# A minibinder against ribosomal protein uL6

Target, a eukaryotic uL6 alpha-beta domain-containing protein of the large ribosomal subunit: MKTILASRTIDIPEGVEVSVKARTVVVKGPRGELTRDFKHQNMDLRKLDGEEGEAGKIRIDLWFASRKQLACVRTIMSHIDNMFTGVTRGFQYKMRFVYSHFPINVTLTGQTVEIRNFLGEKRVRKVPLLTGVDYERSADVKDQIVLTGNDLGLVSLTAAKIQQATNIRKKDLRKFLDGIYVSDKGAIPEPEE

Starting minibinder, 63 residues: DHLNRRIRRNARRILRRIYRAKKAVVWIIVKDESERILDAAKKLFGELQDAENAVMDIYEAAQ

The predicted pose of the binder on its target:
């Protein structure tokens, strides 16, 4: 079962500039610029300029689409929406340390997160921050770090690598759950007045 | 020894239940907004780890 034409539009937020060329989307906002390539997607992608005083839109057209191809359009829309959020508000991931007997020591050396004393081990576990990802130790919450950046994929992947760096591979009937876990994620909260 | 095998089987049952309890406590530690709850949850996590160690003593004694 195929749809002759499926069309979707995305409103371009205020303060964001978008260019679309050959399925490459460039998004510029107060926090910076993001570029994403969709050229392996079988679809038409273009910018629609708004009428006088109206915001522009991004239009996605898909011809003779299967259900799987229609689901792909929704994913592309989400990626573009995340680009808008990234260049306006930015993204943050908060991570908390869980341990019983061996406090986990986490420090930033250059652009590399270093994890020490995990389960009392002398091994140092190292996770490089991906491009554009910033690290901060929380002042007000014990055993918490915050990762921020414009690119959701890079922030989330950095967080995932930190969490995976404390994966326990030992054979033991005791299942150790010591580690570093994502506690909160999303756009950076806007200051309330 | 049949008795020792039954003891080890029950020790494994206890370990599985403690593991489920530890998972719930980790969720509390990760999601909590309260310092008082966080302090209590971290203490409870340590106590569950101590209980696991005690169960392992039983398991190893029945080898």
């Amino acid at each position: 079962m195929k749809t002759i034409l499926a069309s979707r539009t995305i409103d371009i937020p205020e303060g964001v500039e978008v260019s679309v060329k050959a399925r490459t989307v460039v998004v510029k906002g107060p926090r910076g610029e993001l570029t994403r390539d969709f050229k392996h997607q079988n679809m038409d992608l273009r910018k629609l300029d708004g009428e006088e005083g109206e915001a522009g839109k991004i239009r996605i057209d898909l011809w003779f689409a299967s259900r799987k191809q229609l689901a792909c359009v929704r994913t592309i829309m989400s990626h573009i929406d995340n680009m808008f959020t990234g260049v306006t508000r930015g993204f943050q991931y908060k991570m908390r340390f869980v341990y019983s007997h061996f406090p986990i020591n986490v420090t930033l050396t250059g652009q590399t997160v270093e994890i020490r004393n995990f389960l009392g081990e002398k091994r140092v576990r190292k996770v490089p921050l991906l491009t554009g990802v910033d690290y901060e130790r929380s002042a007000d919450v014990k055993d918490q770090i915050v990762l921020t950046g414009n690119d959701l994929g890079l922030v989330s992947l950095t967080a995932a690598k930190i969490q995976q760096a404390t994966n326990i591979r030992k054979k033991d009937l005791r299942k150790f759950l010591d580690g570093i876990y994502v506690s909160d994620k999303g756009a950076i909260p806007e200051p309330e007045e | 020894d049949h008795l020792n095998r039954r003891i080890r089987r029950n020790a494994r049952r206890i370990l599985r239940r403690i593991y489920r309890a530890k998972k719930a406590v980790v969720w509390i530690i990760v999601k909590d907004e309260s310092e008082r709850i966080l302090d209590a949850a971290k203490k409870l996590f340590g106590e569950l780890q101590d209980a696991e160690n005690a169960v392992m003593d039983i398991y190893e004694a029945a080898q």

The site on the target comprised the strand residues R96, V98, Y181 and S183, together with loop residues at Y99–H101, V141–D143 and L173–D178. Binder helix 1 ran from L173 across L177 and V98 to Y181, while helix 2 faced D143, V98–H101, L173 and R174. Every target residue named here is numbered 96 or higher, and lower numbers belong to the binder.

All structures and binding effects described here were computed, not observed in experiments. Each mutant was made from the baseline, the top-ranked design at that point, and compared with it.

## Helix 2 against the target's V98–S100 stretch

F45→I ranked far worse than the starting design. The binder's F45 had rested against V98, Y99, S100 and L177, spanning two segments of the target, and with isoleucine the complex could not be modelled reliably. Isoleucine is just as nonpolar but branches at the β-carbon, next to the backbone, so shape was a likely problem.

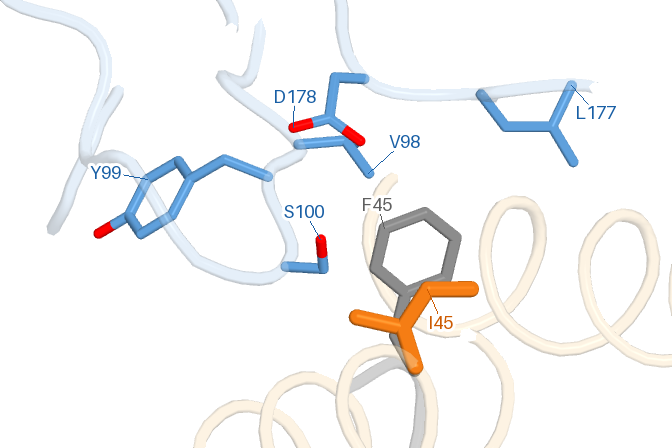
F45→I beside target V98, Y99, S100 and L177, with the old side chain in gray, the new one in orange and target residues in blue. Dashes in these pictures mark polar contacts in a single prediction; only those that persist from model to model count as bonds in the text.

F45→L left the ranking about where it was. Leucine kept only the contact with S100. Elsewhere, K23 lost L177, I29 lost its backbone hydrogen bond to R96, and Q49 no longer lay against S100. Meanwhile K31 bonded to the S183 backbone, E33 reached V141 and L38 reached K142, which may have offset those losses. The baseline kept F45.

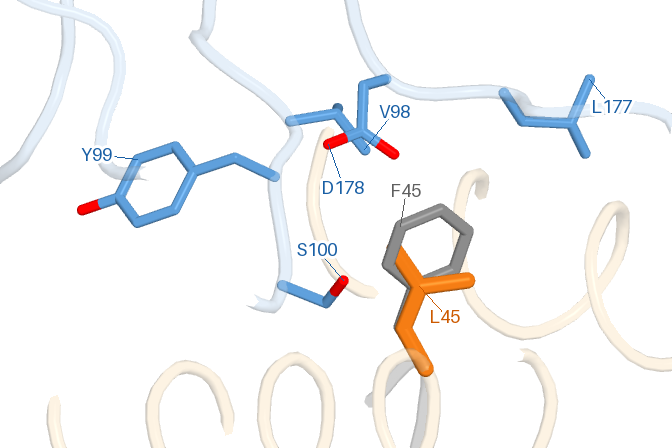
F45→L with target V98, Y99, S100, L177 and D178.

## Helix 1 along the target's strands and K175

V30→S was expected to be a much weaker binder. Valine, at the end of helix 1, had sat against Y181 and S183, whereas the serine mutant had no dependable placement on the target. A small polar side chain probably offered too little nonpolar surface to cover the tyrosine.

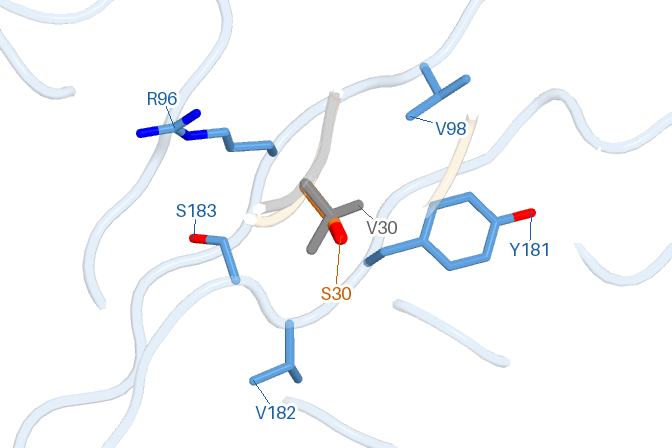
V30→S near target R96, V98, Y181 and S183.

I29→Y ranked lower. Isoleucine had touched V98 while its backbone hydrogen-bonded to R96. Tyrosine retained the V98 contact but not the bond, and a new hydrogen bond and contact between K42 and Y99 did not rescue the mutant. The larger ring may have displaced the helix end, although F45→L had lost the same bond without a penalty.

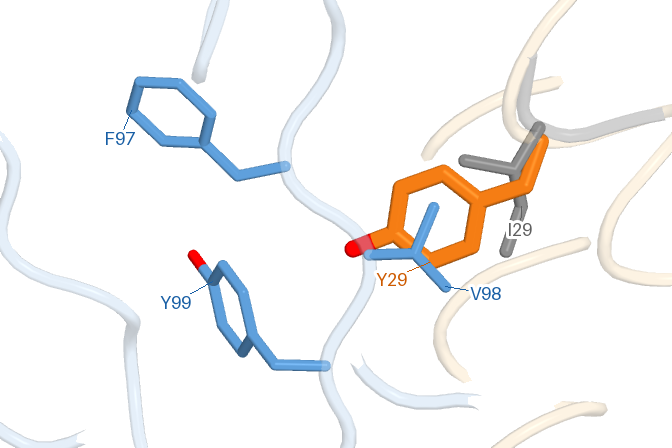
I29→Y alongside target F97, V98 and Y99.

K22→F was predicted to destabilize the complex severely. The lysine had donated a hydrogen bond to the backbone of target K175, which a phenyl ring cannot do. No trustworthy model of the complex emerged, suggesting that this polar link helped locate helix 1.

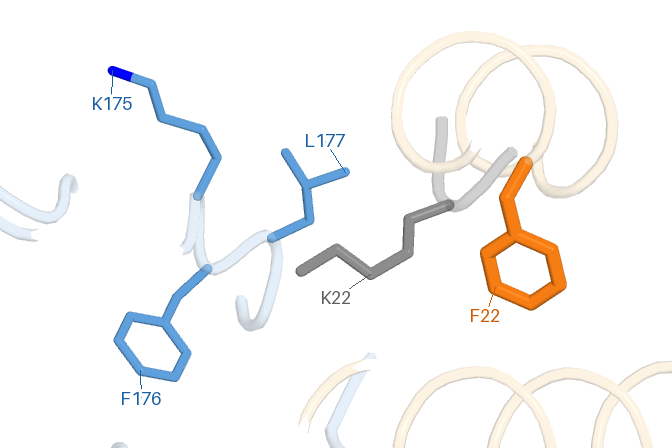
K22→F, laid onto the earlier design's pose, with target K175, F176 and L177.

## Polar contacts with the target's loops

K42→Y brought neither a predicted gain nor a predicted loss. The salt bridge from lysine to D143 gave way to a hydrogen bond from tyrosine to the F97 backbone and a contact with Y99, while Q49 picked up H101. The two arrangements appeared to be of similar value, and K42 stayed in the baseline.

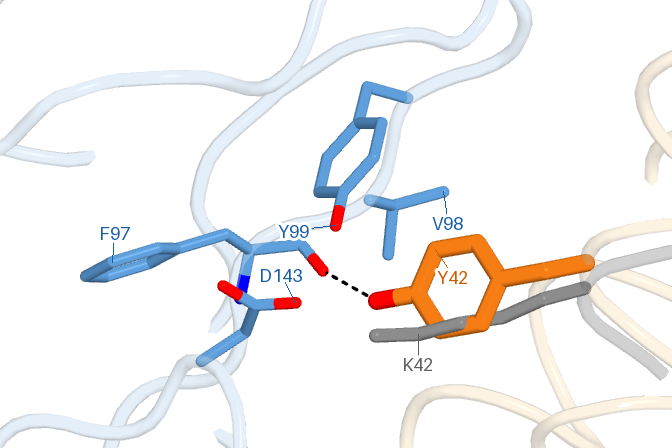
K42→Y among target F97, V98, Y99 and D143.

K22→L ranked far lower. The hydrogen bond to the K175 backbone again lost its donor, and the binder's position became uncertain. Since an aliphatic and an aromatic replacement had fared alike, the missing amino group was a better explanation than ring bulk.

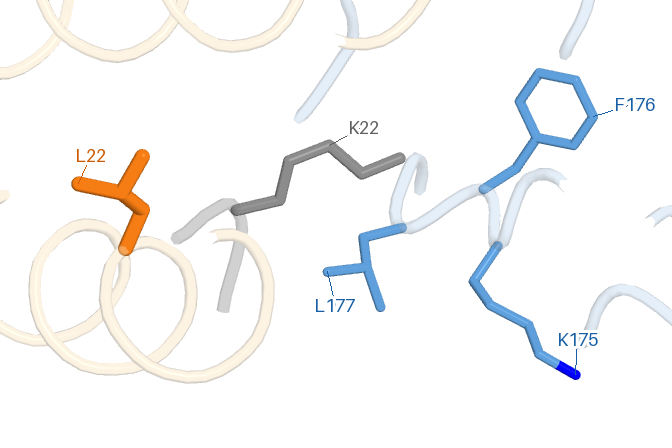
K22→L, superposed on the earlier design's pose, next to target K175, F176 and L177.

N53→L gave a predicted loss. Asparagine had hydrogen-bonded to R174, and the leucine mutant yielded no reliable bound structure. Either losing the bond or placing a nonpolar group beside the charged arginine could have been responsible.

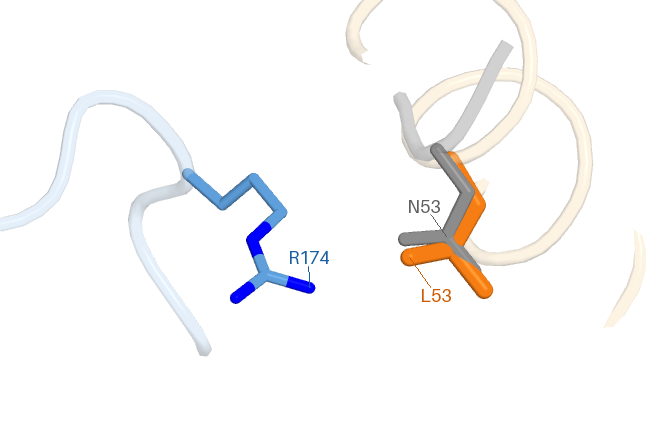
N53→L facing target R174.

## Side-chain size and shape at positions 45, 53 and 30

F45→V ranked far worse. The phenylalanine's contacts with V98–S100 and L177 were not replaced by any arrangement that could be trusted. Valine shares its β-branch with isoleucine, and the contrast with leucine suggested that bulk close to the backbone suited this position poorly.

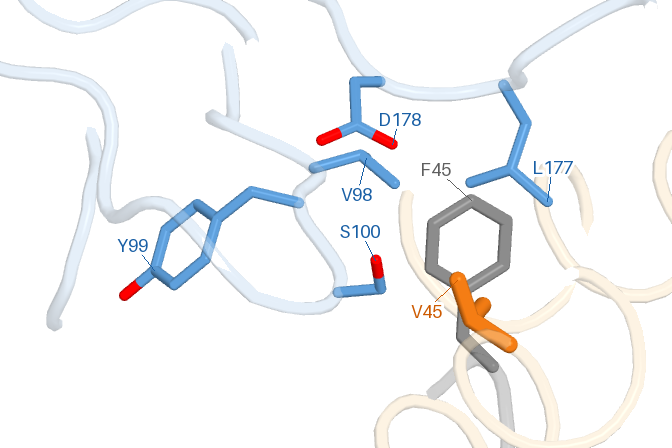
F45→V with target V98, Y99, S100 and L177.

N53→G ranked about level with the baseline, which kept its asparagine. Glycine gave up the hydrogen bond and only grazed R174. That bond therefore seemed dispensable, and the penalty for leucine more probably came from its nonpolar bulk.

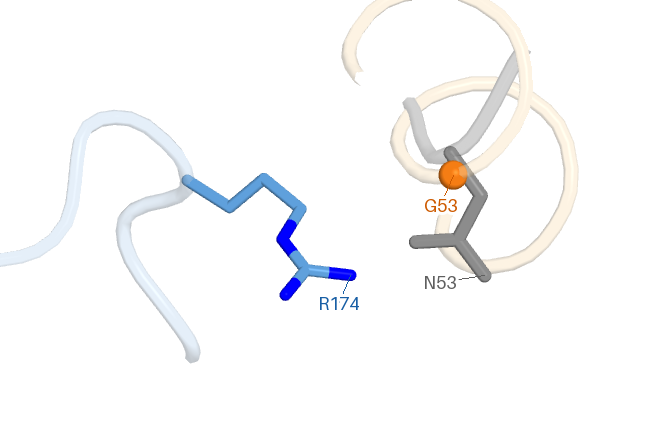
N53→G beside target R174.

V30→N produced a large predicted loss. Where valine had met Y181 and S183, asparagine left the binding geometry unresolved. It is larger than serine yet did similarly badly, which pointed to polarity, more than size, as the difficulty.

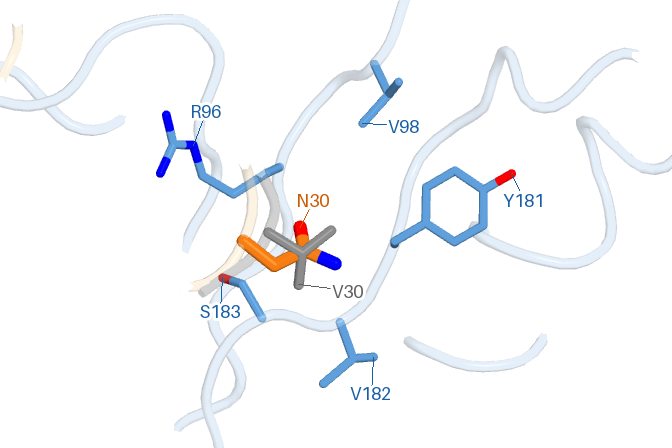
V30→N with target R96, V98, Y181 and S183.

F45→W was expected to be a far weaker binder. Tryptophan preserved aromatic character, but no credible complex was found. Its double ring was probably too large for the space that phenylalanine had occupied between V98–S100 and L177.

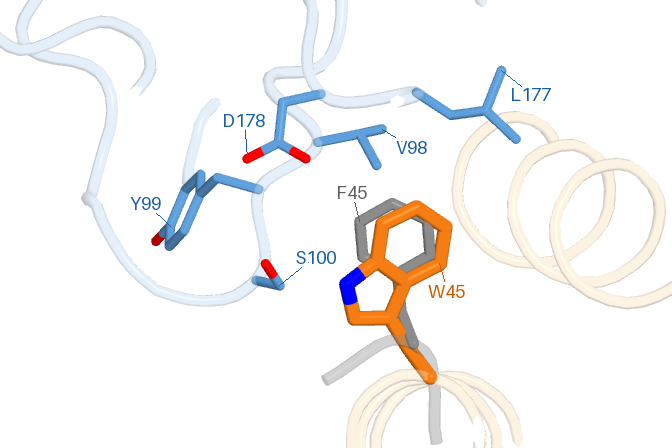
F45→W amid target V98, Y99, S100, L177 and D178.

F45→H ranked better and became the new baseline. Histidine let go of V98 and L177, stayed against Y99 and S100, and added a hydrogen bond to the Y99 backbone. Q49 also gained a contact with H101. Like phenylalanine and leucine, histidine is moderate in size and unbranched at the β-carbon, but its ring nitrogens can also pair with a backbone polar group. That combination plausibly explained the improvement.

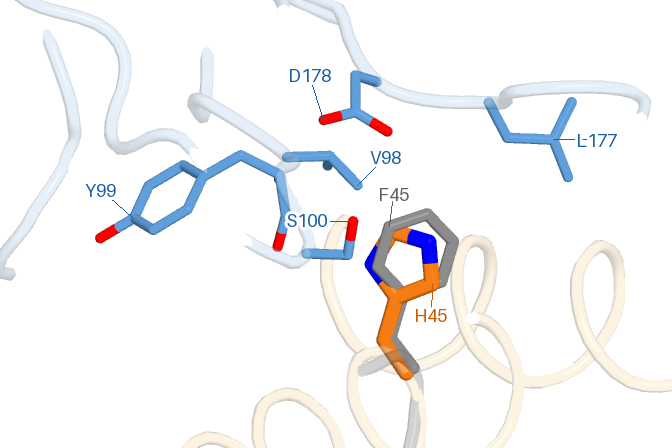
F45→H with target V98, Y99, S100 and L177.

## The two ends of helix 1 and the adjoining loop

V30→L, made on the H45 baseline, was predicted to stabilize the complex and was carried forward. Leucine kept Y181 and traded S183 for V98, while the neighbouring I29 lost its own contact with V98. The longer side chain apparently bridged two hydrophobic strand residues, consistent with the poor showing of serine and asparagine here. Leucine also suits a helix better than valine does.

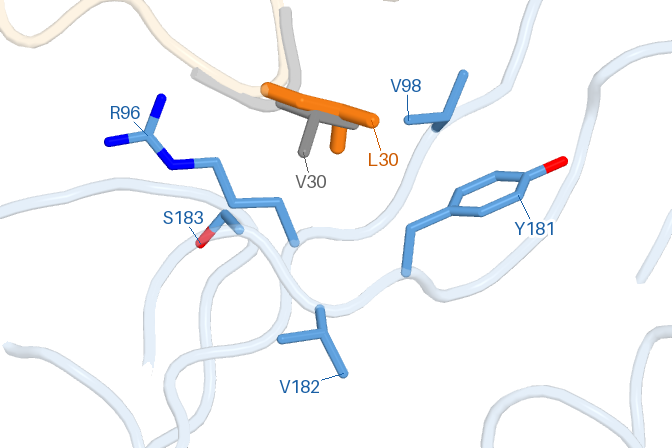
V30→L near target R96, V98, Y181 and S183.

D32→S ranked higher than the H45/L30 baseline and joined those changes. Both aspartate and serine hydrogen-bonded to R96 through the binder's backbone, so the contacts did not explain the gain. An effect on the shape or charge of the binder's loop was possible.

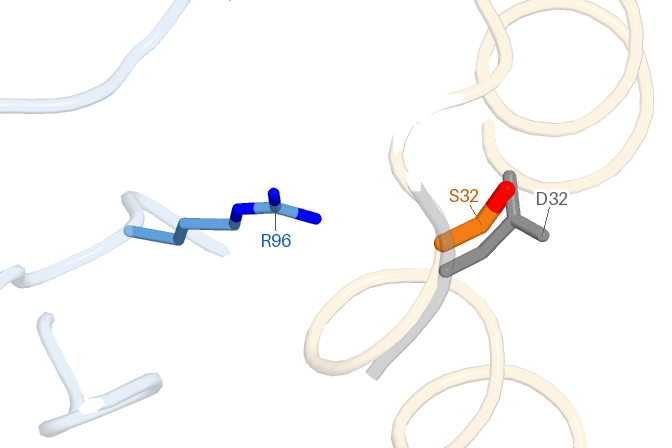
D32→S next to target R96.

L15→R ranked worse and was not kept. Leucine had made a nonpolar contact with L173. Arginine instead hydrogen-bonded to the L173 backbone and lay against K175, while E52 lost its contact with R174. Giving up a hydrophobic pairing and bringing positive charge toward a loop carrying R174 and K175 may have cost more than the new bond returned.

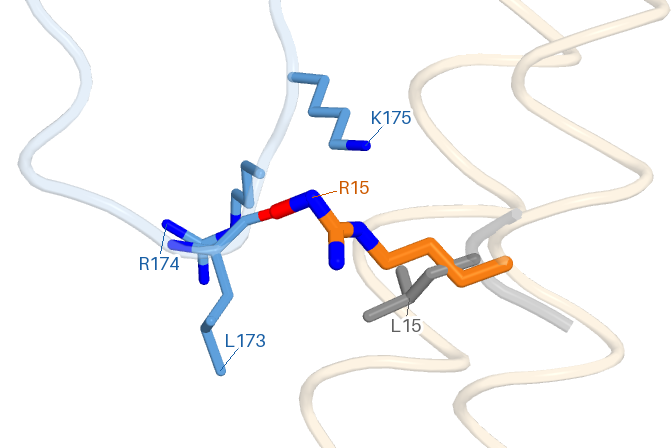
L15→R with target L173, R174 and K175.

## The resulting complex

The best design overall carried V30→L/D32→S/F45→H: DHLNRRIRRNARRILRRIYRAKKAVVWIILKSESERILDAAKKLHGELQDAENAVMDIYEAAQ

It ranked far better than the start, and its interface was predicted with confidence. The model also showed a salt bridge from E33 to R96, a hydrogen bond from the G46 backbone to H101, another from E52 to the K175 backbone, and Q49 reaching F176. None of these could be assigned to a single change.

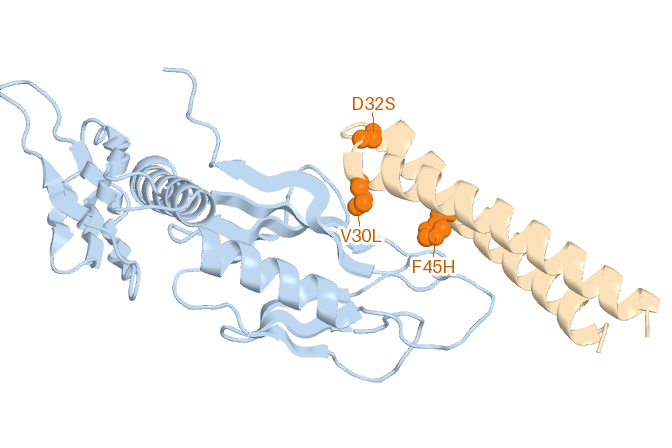
The whole final complex, with the target in pale blue, the binder in pale orange and the side chains that differ from the start as orange spheres.

## What the target wants from a binder

The predictions favored a nonpolar face on helix 1, held in place by polar links to the target's backbone. Positions 22, 30 and 45 were the most sensitive. At 22 they favored lysine, bonded to the K175 backbone, over hydrophobic replacements. At 30 they favored a hydrophobic residue, with leucine across V98 and Y181 doing best and polar serine and asparagine doing badly. At 45 they favored a medium-sized side chain, especially histidine bonded to the Y99 backbone, and strongly disfavored β-branched residues and tryptophan.

Elsewhere, leucine was preferred to arginine at 15, isoleucine to tyrosine at 29, and serine to aspartate at 32. Position 42 accepted lysine or tyrosine, and 53 accepted asparagine or glycine but not leucine. Y19, K23 and V26 around L177, and M56 and Y59 against L173, persisted in the model but were never varied. Extra hydrogen bonds did not by themselves bring a predicted gain, so the pattern favored adding one where the side chain also fit the space and the surrounding charge.